# Editing a minibinder against a putative phage tail assembly chaperone

The target is a putative phage tail assembly chaperone from Alteromonadales.

Target sequence: MKKQLTLTVQDTDYTFLVTTAAYNRLVNASPNNPSGAVIQFLESTVIADHKAALQTLMDEQPAAPQSMGEVLVKHFAPRVEVTLKK

Starting binder sequence: SKEEEKKAAQMLKDLKNFLNYIKREIKAGKQTKEYMRFILLLAKDYFGKIVALVEKMEDEGEDVKGQIKKLEKAEKHIKELEKLFKKSYGN

This is the structural model for those sequences.
């Protein structure tokens, strides 16, 4: 599965090509390196034309990676309820 | 399979450590609300991956009683962390 998702941060658009493989890498890496996993997720999925601007944004706004990651994850893989059997 | 059993055991261990880390960070209060909310989301997604693997193992006829018990403990721990997060950071 692939989804093209565009986020607007401070009036600038950032476009990401999110795949199941990229999402799985983010989730699988999160227990051991949660902050680094989201940065790698964003950098590996942003379109080339937006990569430099994304890197500048993340350097200037330390909370942006987590906020952007959360929005992308929620839109790419909308949460379904996962529960153990009753 | 033995490979699935080893993978599930490793993932359960990693999740346990991750949830303990999240608990310590919420109590310390040194991380941003946005960071804590995001890593708790990722922990819930990781939990879901373990559930899917264990259900596949069960469908294949494997005895998963031990894994289910660990998943129940992790699920309870996640719910406790959600409450702790709301108490410490607000919604």
């Amino acid at each position: 599965m692939k989804k093209q998702l565009t986020l607007t941060v401070q009036d600038t658009d950032y476009t990401f090509l999110v795949t199941t493989a990229a999402y799985n890498r983010l989730v699988n890496a999160s227990p051991n390196n949660p902050s680094g996993a989201v940065i790698q997720f964003l950098e590996s999925t942003v379109i080339a034309d937006h990569k430099a601007a994304l890197q500048t944004l993340m350097d200037e706004q330390p909370a942006a990676p987590q906020s952007m990651g959360e929005v992308l994850v929620k839109h790419f893989a909308p949460r379904v309820e996962v529960t153990l059997k009753k | 399979s033995k490979e699935e059993e080893k993978k599930a055991a490793q993932m359960l261990k990693d999740l346990k450590n991750f949830l303990n880390y999240i608990k310590r960070e919420i109590k310390a209060g040194k991380q941003t609300k946005e960071y804590m909310r995001f890593i708790l989301l990722l922990a819930k997604d990781y939990f879901g991956k373990i559930v899917a693997l264990v259900e596949k193992m069960e469908d294949e006829g494997e005895d998963v009683k031990g894994q289910i018990k660990k998943l129940e403990k992790a699920e309870k721990h996640i719910k406790e962390l959600e409450k702790l997060f709301k108490k410490s950071y607000g919604n």

All structures and effects on binding described here come from computational prediction, not from laboratory measurement.

## Variant 1

Problem: What does F18L, in the binder's first helix, do to the starting design?

Solution: The predicted effect is negative. Binder F18 lies against target S30, P31 and P34, whereas leucine reaches only P31. Binder D14 gains contact with that same proline, while binder F47 loses target L84. The smaller side chain probably covers this proline-rich patch too poorly.

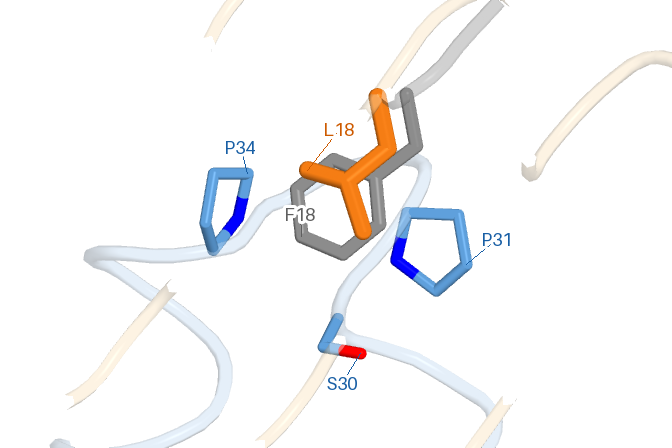
F18L beside target S30, P31 and P34, with the old side chain in gray, the new one in orange and target residues in blue. Only one of the repeated predictions is pictured each time, with dashes for its possible hydrogen bonds; some don't hold up in repeat predictions, and the text doesn't count them.

## Variant 2

Problem: How does the starting design respond to D14M in helix 1 together with Y35H in helix 2?

Solution: The pair is predicted to be tolerated, with no real gain, and is not kept. Binder D14 only grazes target P31 and N32, while methionine settles against P31. Histidine retains the tyrosine's contact with target Q66 but loses S35, and binder K44 now meets target R79. These changes may be minor, or they may cancel.

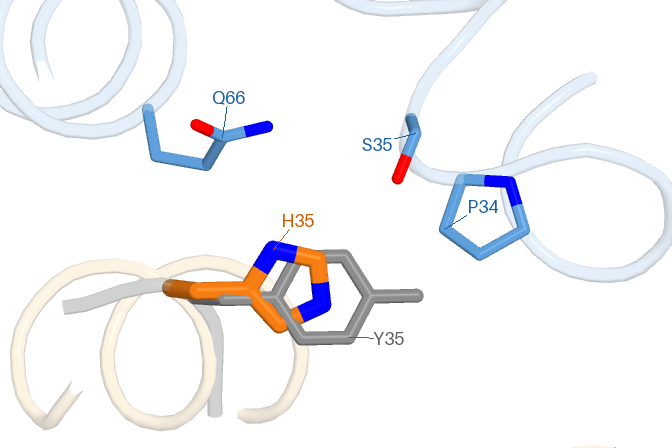
Y35H with target P34, S35 and Q66.

## Variant 3

Problem: What happens when F18W is combined with K49Y in helix 2?

Solution: This variant is a poorer predicted binder than the start. Tryptophan keeps target S30 and P31 but gives up P34. Tyrosine preserves the lysine's hydrogen bond to target N24 and its packing against N24 and V27, and adds N28. The lost proline contact casts suspicion on F18W, though neither edit is tested alone.

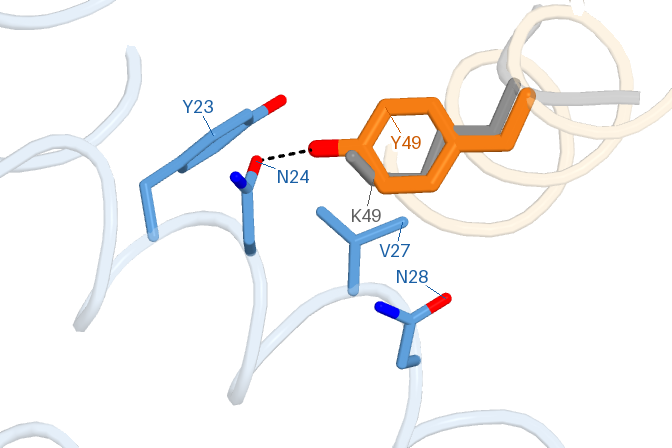
K49Y with target Y23, N24, V27 and N28.

## Variant 4

Problem: F38E puts an acid in place of an aromatic ring in helix 2. What follows?

Solution: The edit is computed to be unfavorable relative to the start. Binder F38 spans target V38, Q66, G69 and E70, of which glutamate touches only E70. Binder F47 also loses target L84. A likely reading is that a broad nonpolar contact is exchanged for a negative charge beside another acid.

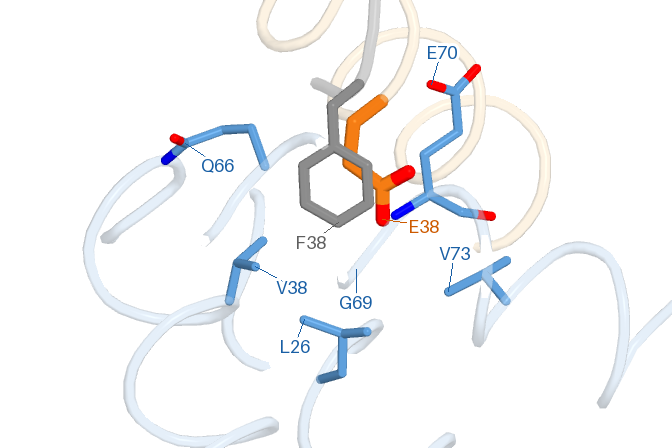
F38E among target L26, V38, Q66, G69, E70 and V73.

## Variant 5

Problem: How does F18I compare with the starting design?

Solution: It is predicted to be damaging. Like leucine, isoleucine holds on to target P31 and loses S30 and P34. Hydrophobic character alone seems insufficient at binder position 18, where the reach and flat face of a ring may matter.

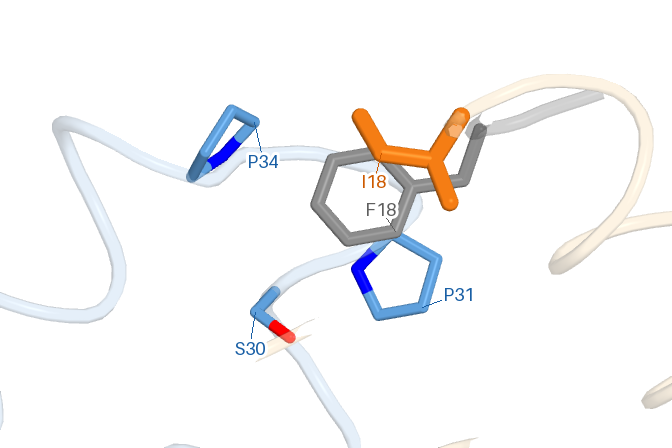
F18I with target S30, P31 and P34.

## Variant 6

Problem: What is the effect of Y46A in helix 2?

Solution: The predicted effect is strongly negative. In the starting design, binder Y46 rests on target V27, N28 and P31. With alanine, the binder cannot be placed reliably on the target, so there are no new contacts to read. The large ring probably serves as an anchor that a methyl group cannot replace.

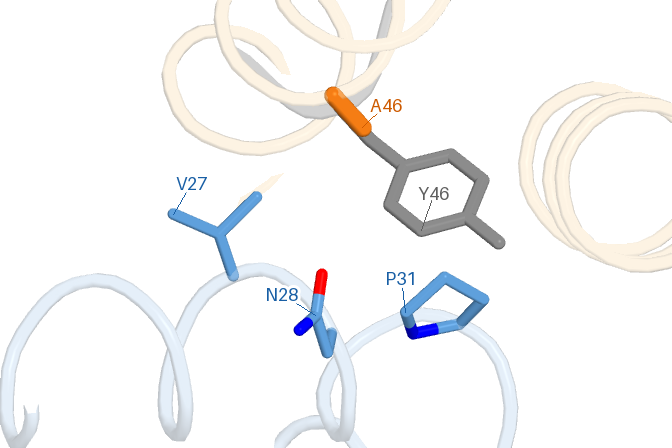
Y46A with target V27, N28 and P31.

## Variant 7

Problem: L42F exchanges one hydrophobic side chain for another in helix 2. How does it fare?

Solution: The result is a far poorer predicted binder than the start. Binder L42 fits against target L26 and S30, and phenylalanine leaves no trustworthy model of the complex. Space is plausibly tight here, so that a bulkier ring would hold the helices apart.

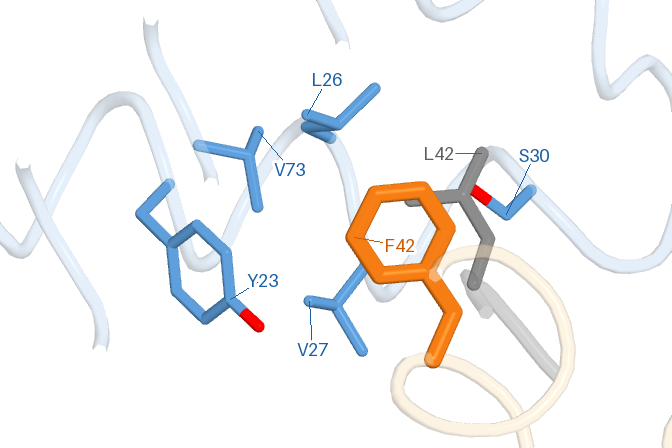
L42F among target Y23, L26, V27, S30 and V73.

## Variant 8

Problem: F18Y adds a hydroxyl to the ring. What does that do?

Solution: The change is computed to be unfavorable, and the start remains the best design so far. Tyrosine contacts target S30 and P31 but no longer P34. Leucine, isoleucine and tryptophan lose P34 as well, which suggests that reaching this proline is an important job of binder position 18.

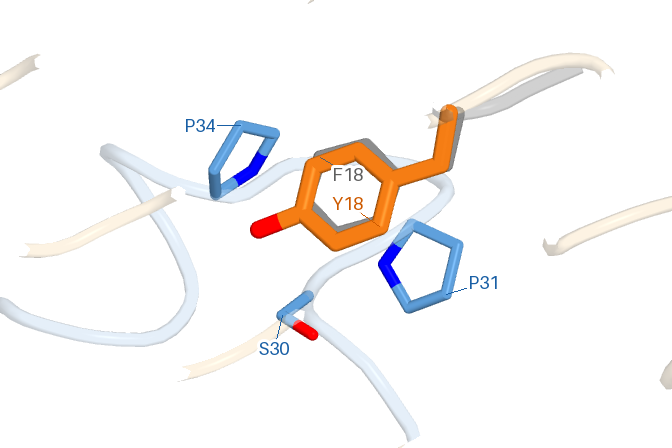
F18Y with target S30, P31 and P34.

## Variant 9

Problem: What does L81I, in the binder's third helix, change?

Solution: The predicted effect is neutral, so the starting design stays. Neither leucine nor isoleucine makes a lasting contact with the target from here, and the binder presumably accommodates either isomer.

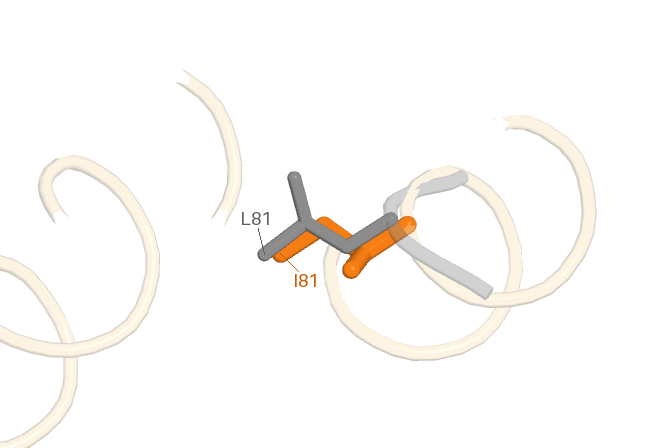
L81I, with no target residue near enough to draw.

## Variant 10

Problem: How does G66E in helix 3 affect the starting design?

Solution: It is predicted to be tolerated, without benefit, and is set aside. Neither residue engages the target consistently. Elsewhere, the salt bridge between binder D45 and target R79 disappears. The contacts do not explain that loss or why it carries no evident cost.

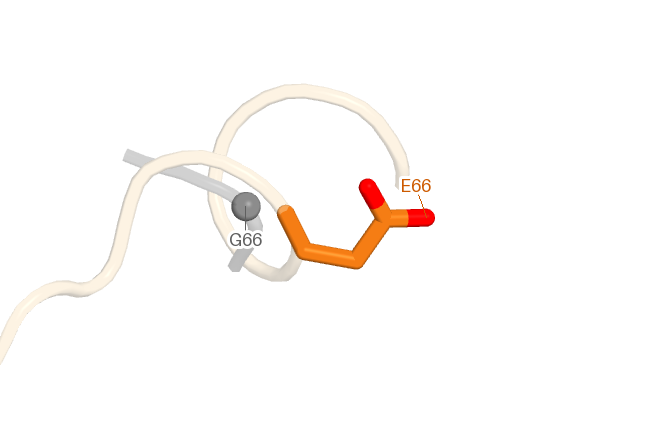
G66E, with no target residue close enough to show.

## Variant 11

Problem: What comes of pairing F38Y with K69E in helix 3?

Solution: Together they are predicted to be damaging compared with the start. Tyrosine keeps target V38, G69 and E70 but loses Q66, while binder L41 picks up target V73. Binder position 69 has no stable target contact before or after. The hydroxyl may sit poorly in a partly nonpolar site, although the charge reversal could also contribute.

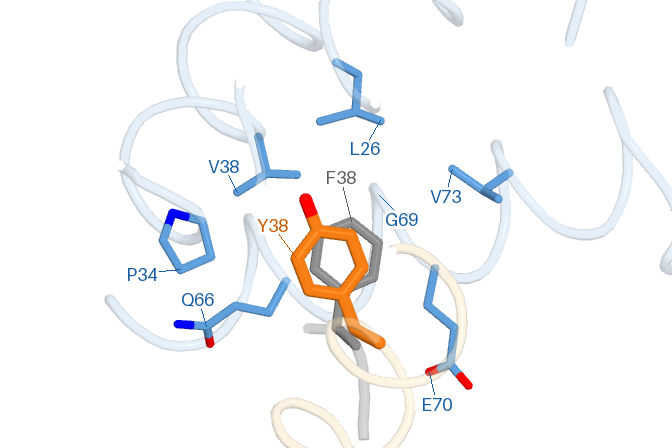
F38Y among target L26, P34, V38, Q66, G69, E70 and V73.

## Variant 12

Problem: D14N turns an acid into an amide. What is the outcome?

Solution: Predicted binding is about the same as at the start, and the edit is not retained. Asparagine rests against target P31, where aspartate merely brushes P31 and N32. As with methionine in variant 2, closer contact from this position seems to add little.

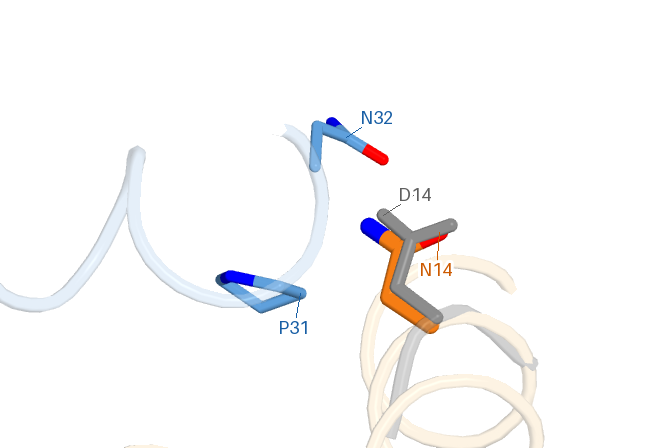
D14N with target P31 and N32.

## Variant 13

Problem: How does E34H in helix 2 compare with the best design so far?

Solution: It is computed to be neutral, leaving the start in place. Binder E34 hardly reaches target Q66 and S67. Histidine forms a hydrogen bond to target E70, while binder F38 loses target Q66. That loss may offset the new bond, or the bond may be worth little in competition with water.

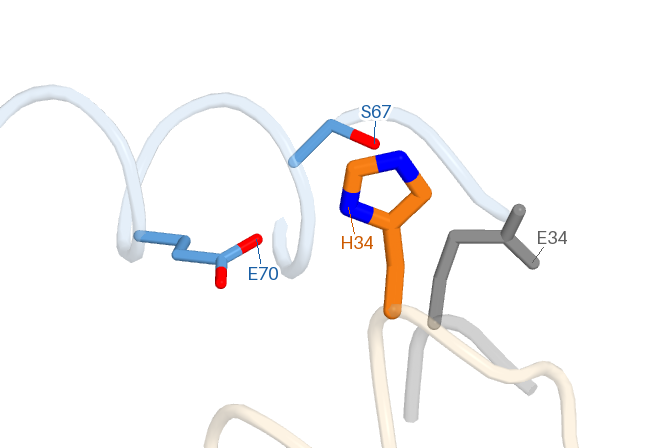
E34H with target S67 and E70.

## Variant 14

Problem: What does K49F do to the starting design?

Solution: The predicted effect is strongly positive, and this variant becomes the best design so far. Lysine hydrogen-bonds to target N24 and lies along N24 and V27. Phenylalanine gives up the bond, keeps that packing and extends it to target Y23 and N28. Covering this helix face with a ring appears to outweigh a polar bond from a flexible chain. Tyrosine also widens the contact in variant 3, where F18W may mask a benefit or the hydroxyl may be less suitable.

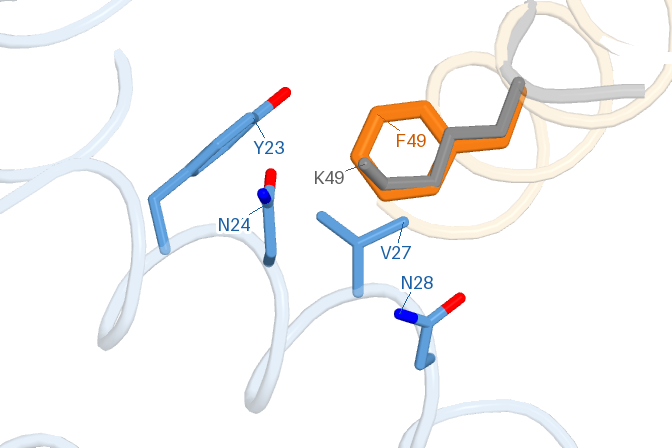
K49F with target Y23, N24, V27 and N28.

## Variant 15

Problem: With K49F carried forward, what do L42N and K44Q in helix 2 do?

Solution: They are predicted to be tolerated but bring no advance, so neither is kept. Asparagine loses the leucine's contact with target L26, stays against S30 and hydrogen-bonds to it. Binder K44 holds a positive charge near target R79, whereas glutamine keeps the contact and replaces the likely repulsion with a hydrogen bond. Binder D14 also bonds to target N32, and binder Y21 and Y35 reach target P34. Set beside L42F, this suggests that size matters more than polarity at position 42, though K44Q could be hiding a cost.

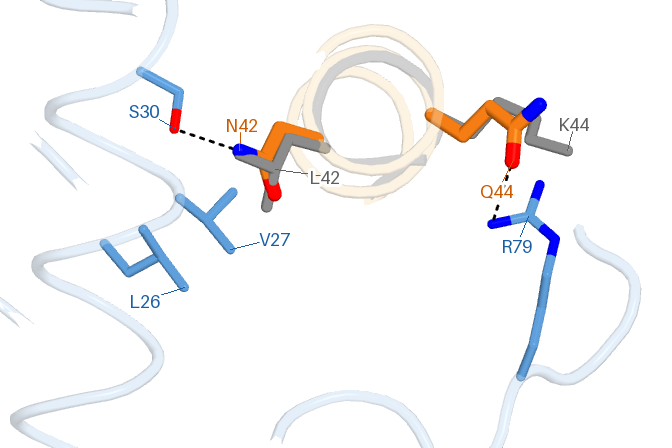
L42N and K44Q with target L26, V27, S30 and R79.

## Variant 16

Problem: How does the K49F design respond to E34V and I39T, both in helix 2?

Solution: The pair is predicted to be advantageous, and both edits join the best design so far. Valine sits against target Q66 and S67, which glutamate only skims, and threonine keeps the isoleucine's contact with target P34. Binder F38 gains target V73, while binder R37 stops packing against target E70 but retains their salt bridge. Closer packing and the removal of an acid near target E70 could explain the gain, but neither edit can be credited separately.

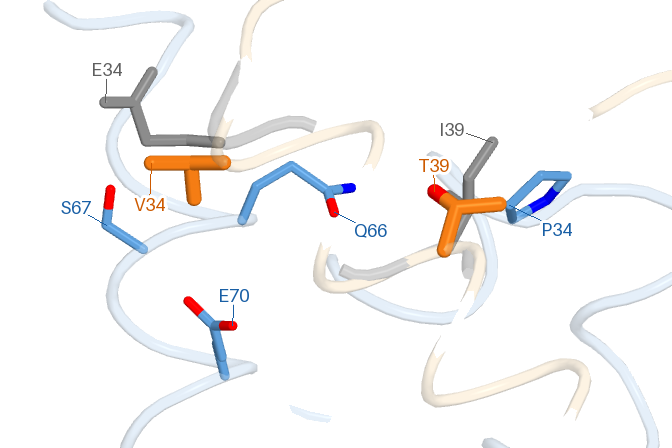
E34V and I39T with target P34, Q66, S67 and E70.

## Variant 17

Problem: What happens when F18H and the helix 2 edit G48W are added to E34V, I39T and K49F?

Solution: The combination is computed to be neutral and is not carried forward. Histidine loses target S30, keeps P31 and P34, and hydrogen-bonds to the P31 backbone. Tryptophan lies on target V82 and T83, where glycine scarcely meets V82. Binder D14 gains a hydrogen bond to target N32 and binder L41 reaches target R79, but binder T39 and V51 lose target P34 and V82, respectively. Histidine's hold on P34 fits the earlier pattern, although compensation by G48W remains possible.

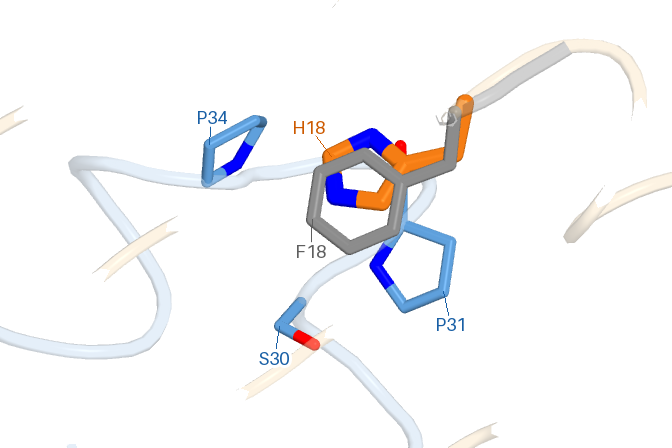
F18H with target S30, P31 and P34.

## Variant 18

Problem: How do F38L and T39I, which restores the starting isoleucine, affect the best design so far?

Solution: They give a poorer predicted binder and are dropped. Leucine keeps target V38, E70 and V73 but loses Q66 and G69, while either residue at binder position 39 touches target P34. Binder T32 gains a hydrogen bond to target Q66, binder V34 trades target S67 for E70, binder L41 trades target K74 for V73, and binder F49 loses target Y23. A cost from losing the ring would agree with variants 4 and 11, but T39I may also undo part of the gain in variant 16.

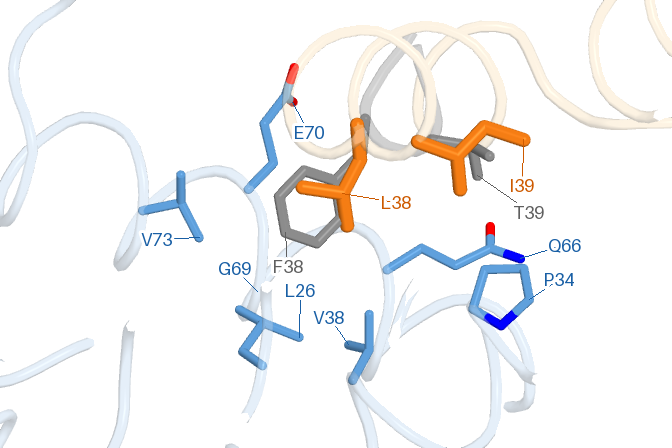
F38L and T39I among target L26, P34, V38, Q66, G69, E70 and V73.

## What this target wants from a binder

The best design overall is variant 16, which carries E34V, I39T and K49F. It is a far better predicted binder than the start, and its interface is modelled with confidence.

Final binder sequence: SKEEEKKAAQMLKDLKNFLNYIKREIKAGKQTKVYMRFTLLLAKDYFGFIVALVEKMEDEGEDVKGQIKKLEKAEKHIKELEKLFKKSYGN

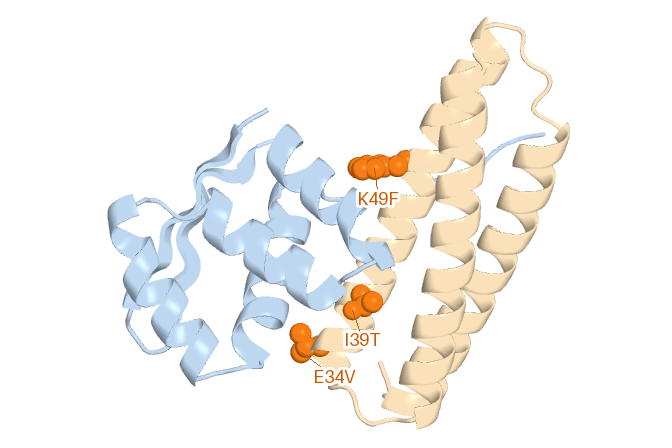
The whole final complex, with the target in pale blue, the binder in pale orange and side chains that differ from the start as orange spheres.

The predictions favor a row of aromatic side chains along binder helix 2. F38 covers the target surface around V38, G69 and V73, Y46 covers target V27, N28 and P31, and F49 covers target Y23, N24, V27 and N28. Between the rings, binder position 42 suits a modest side chain such as leucine. From helix 1, the predictions prefer a ring at position 18 that reaches target P31 and P34, as phenylalanine does and as histidine does alongside G48W.

Binder V34 and T39 are favored as a pair. In the final model, binder R37 forms a salt bridge with target E70, and binder D45 bonds to target Y23 and R79, though no variant edits either position.

The predictions argue against alanine at binder position 46, a bulky ring at 42, an acid at 38, and leucine, isoleucine or tyrosine at 18. Variants that add hydrogen bonds or alter only noncontacting positions in helix 3 show no computed gain, while the clearest one accompanies broader aromatic packing.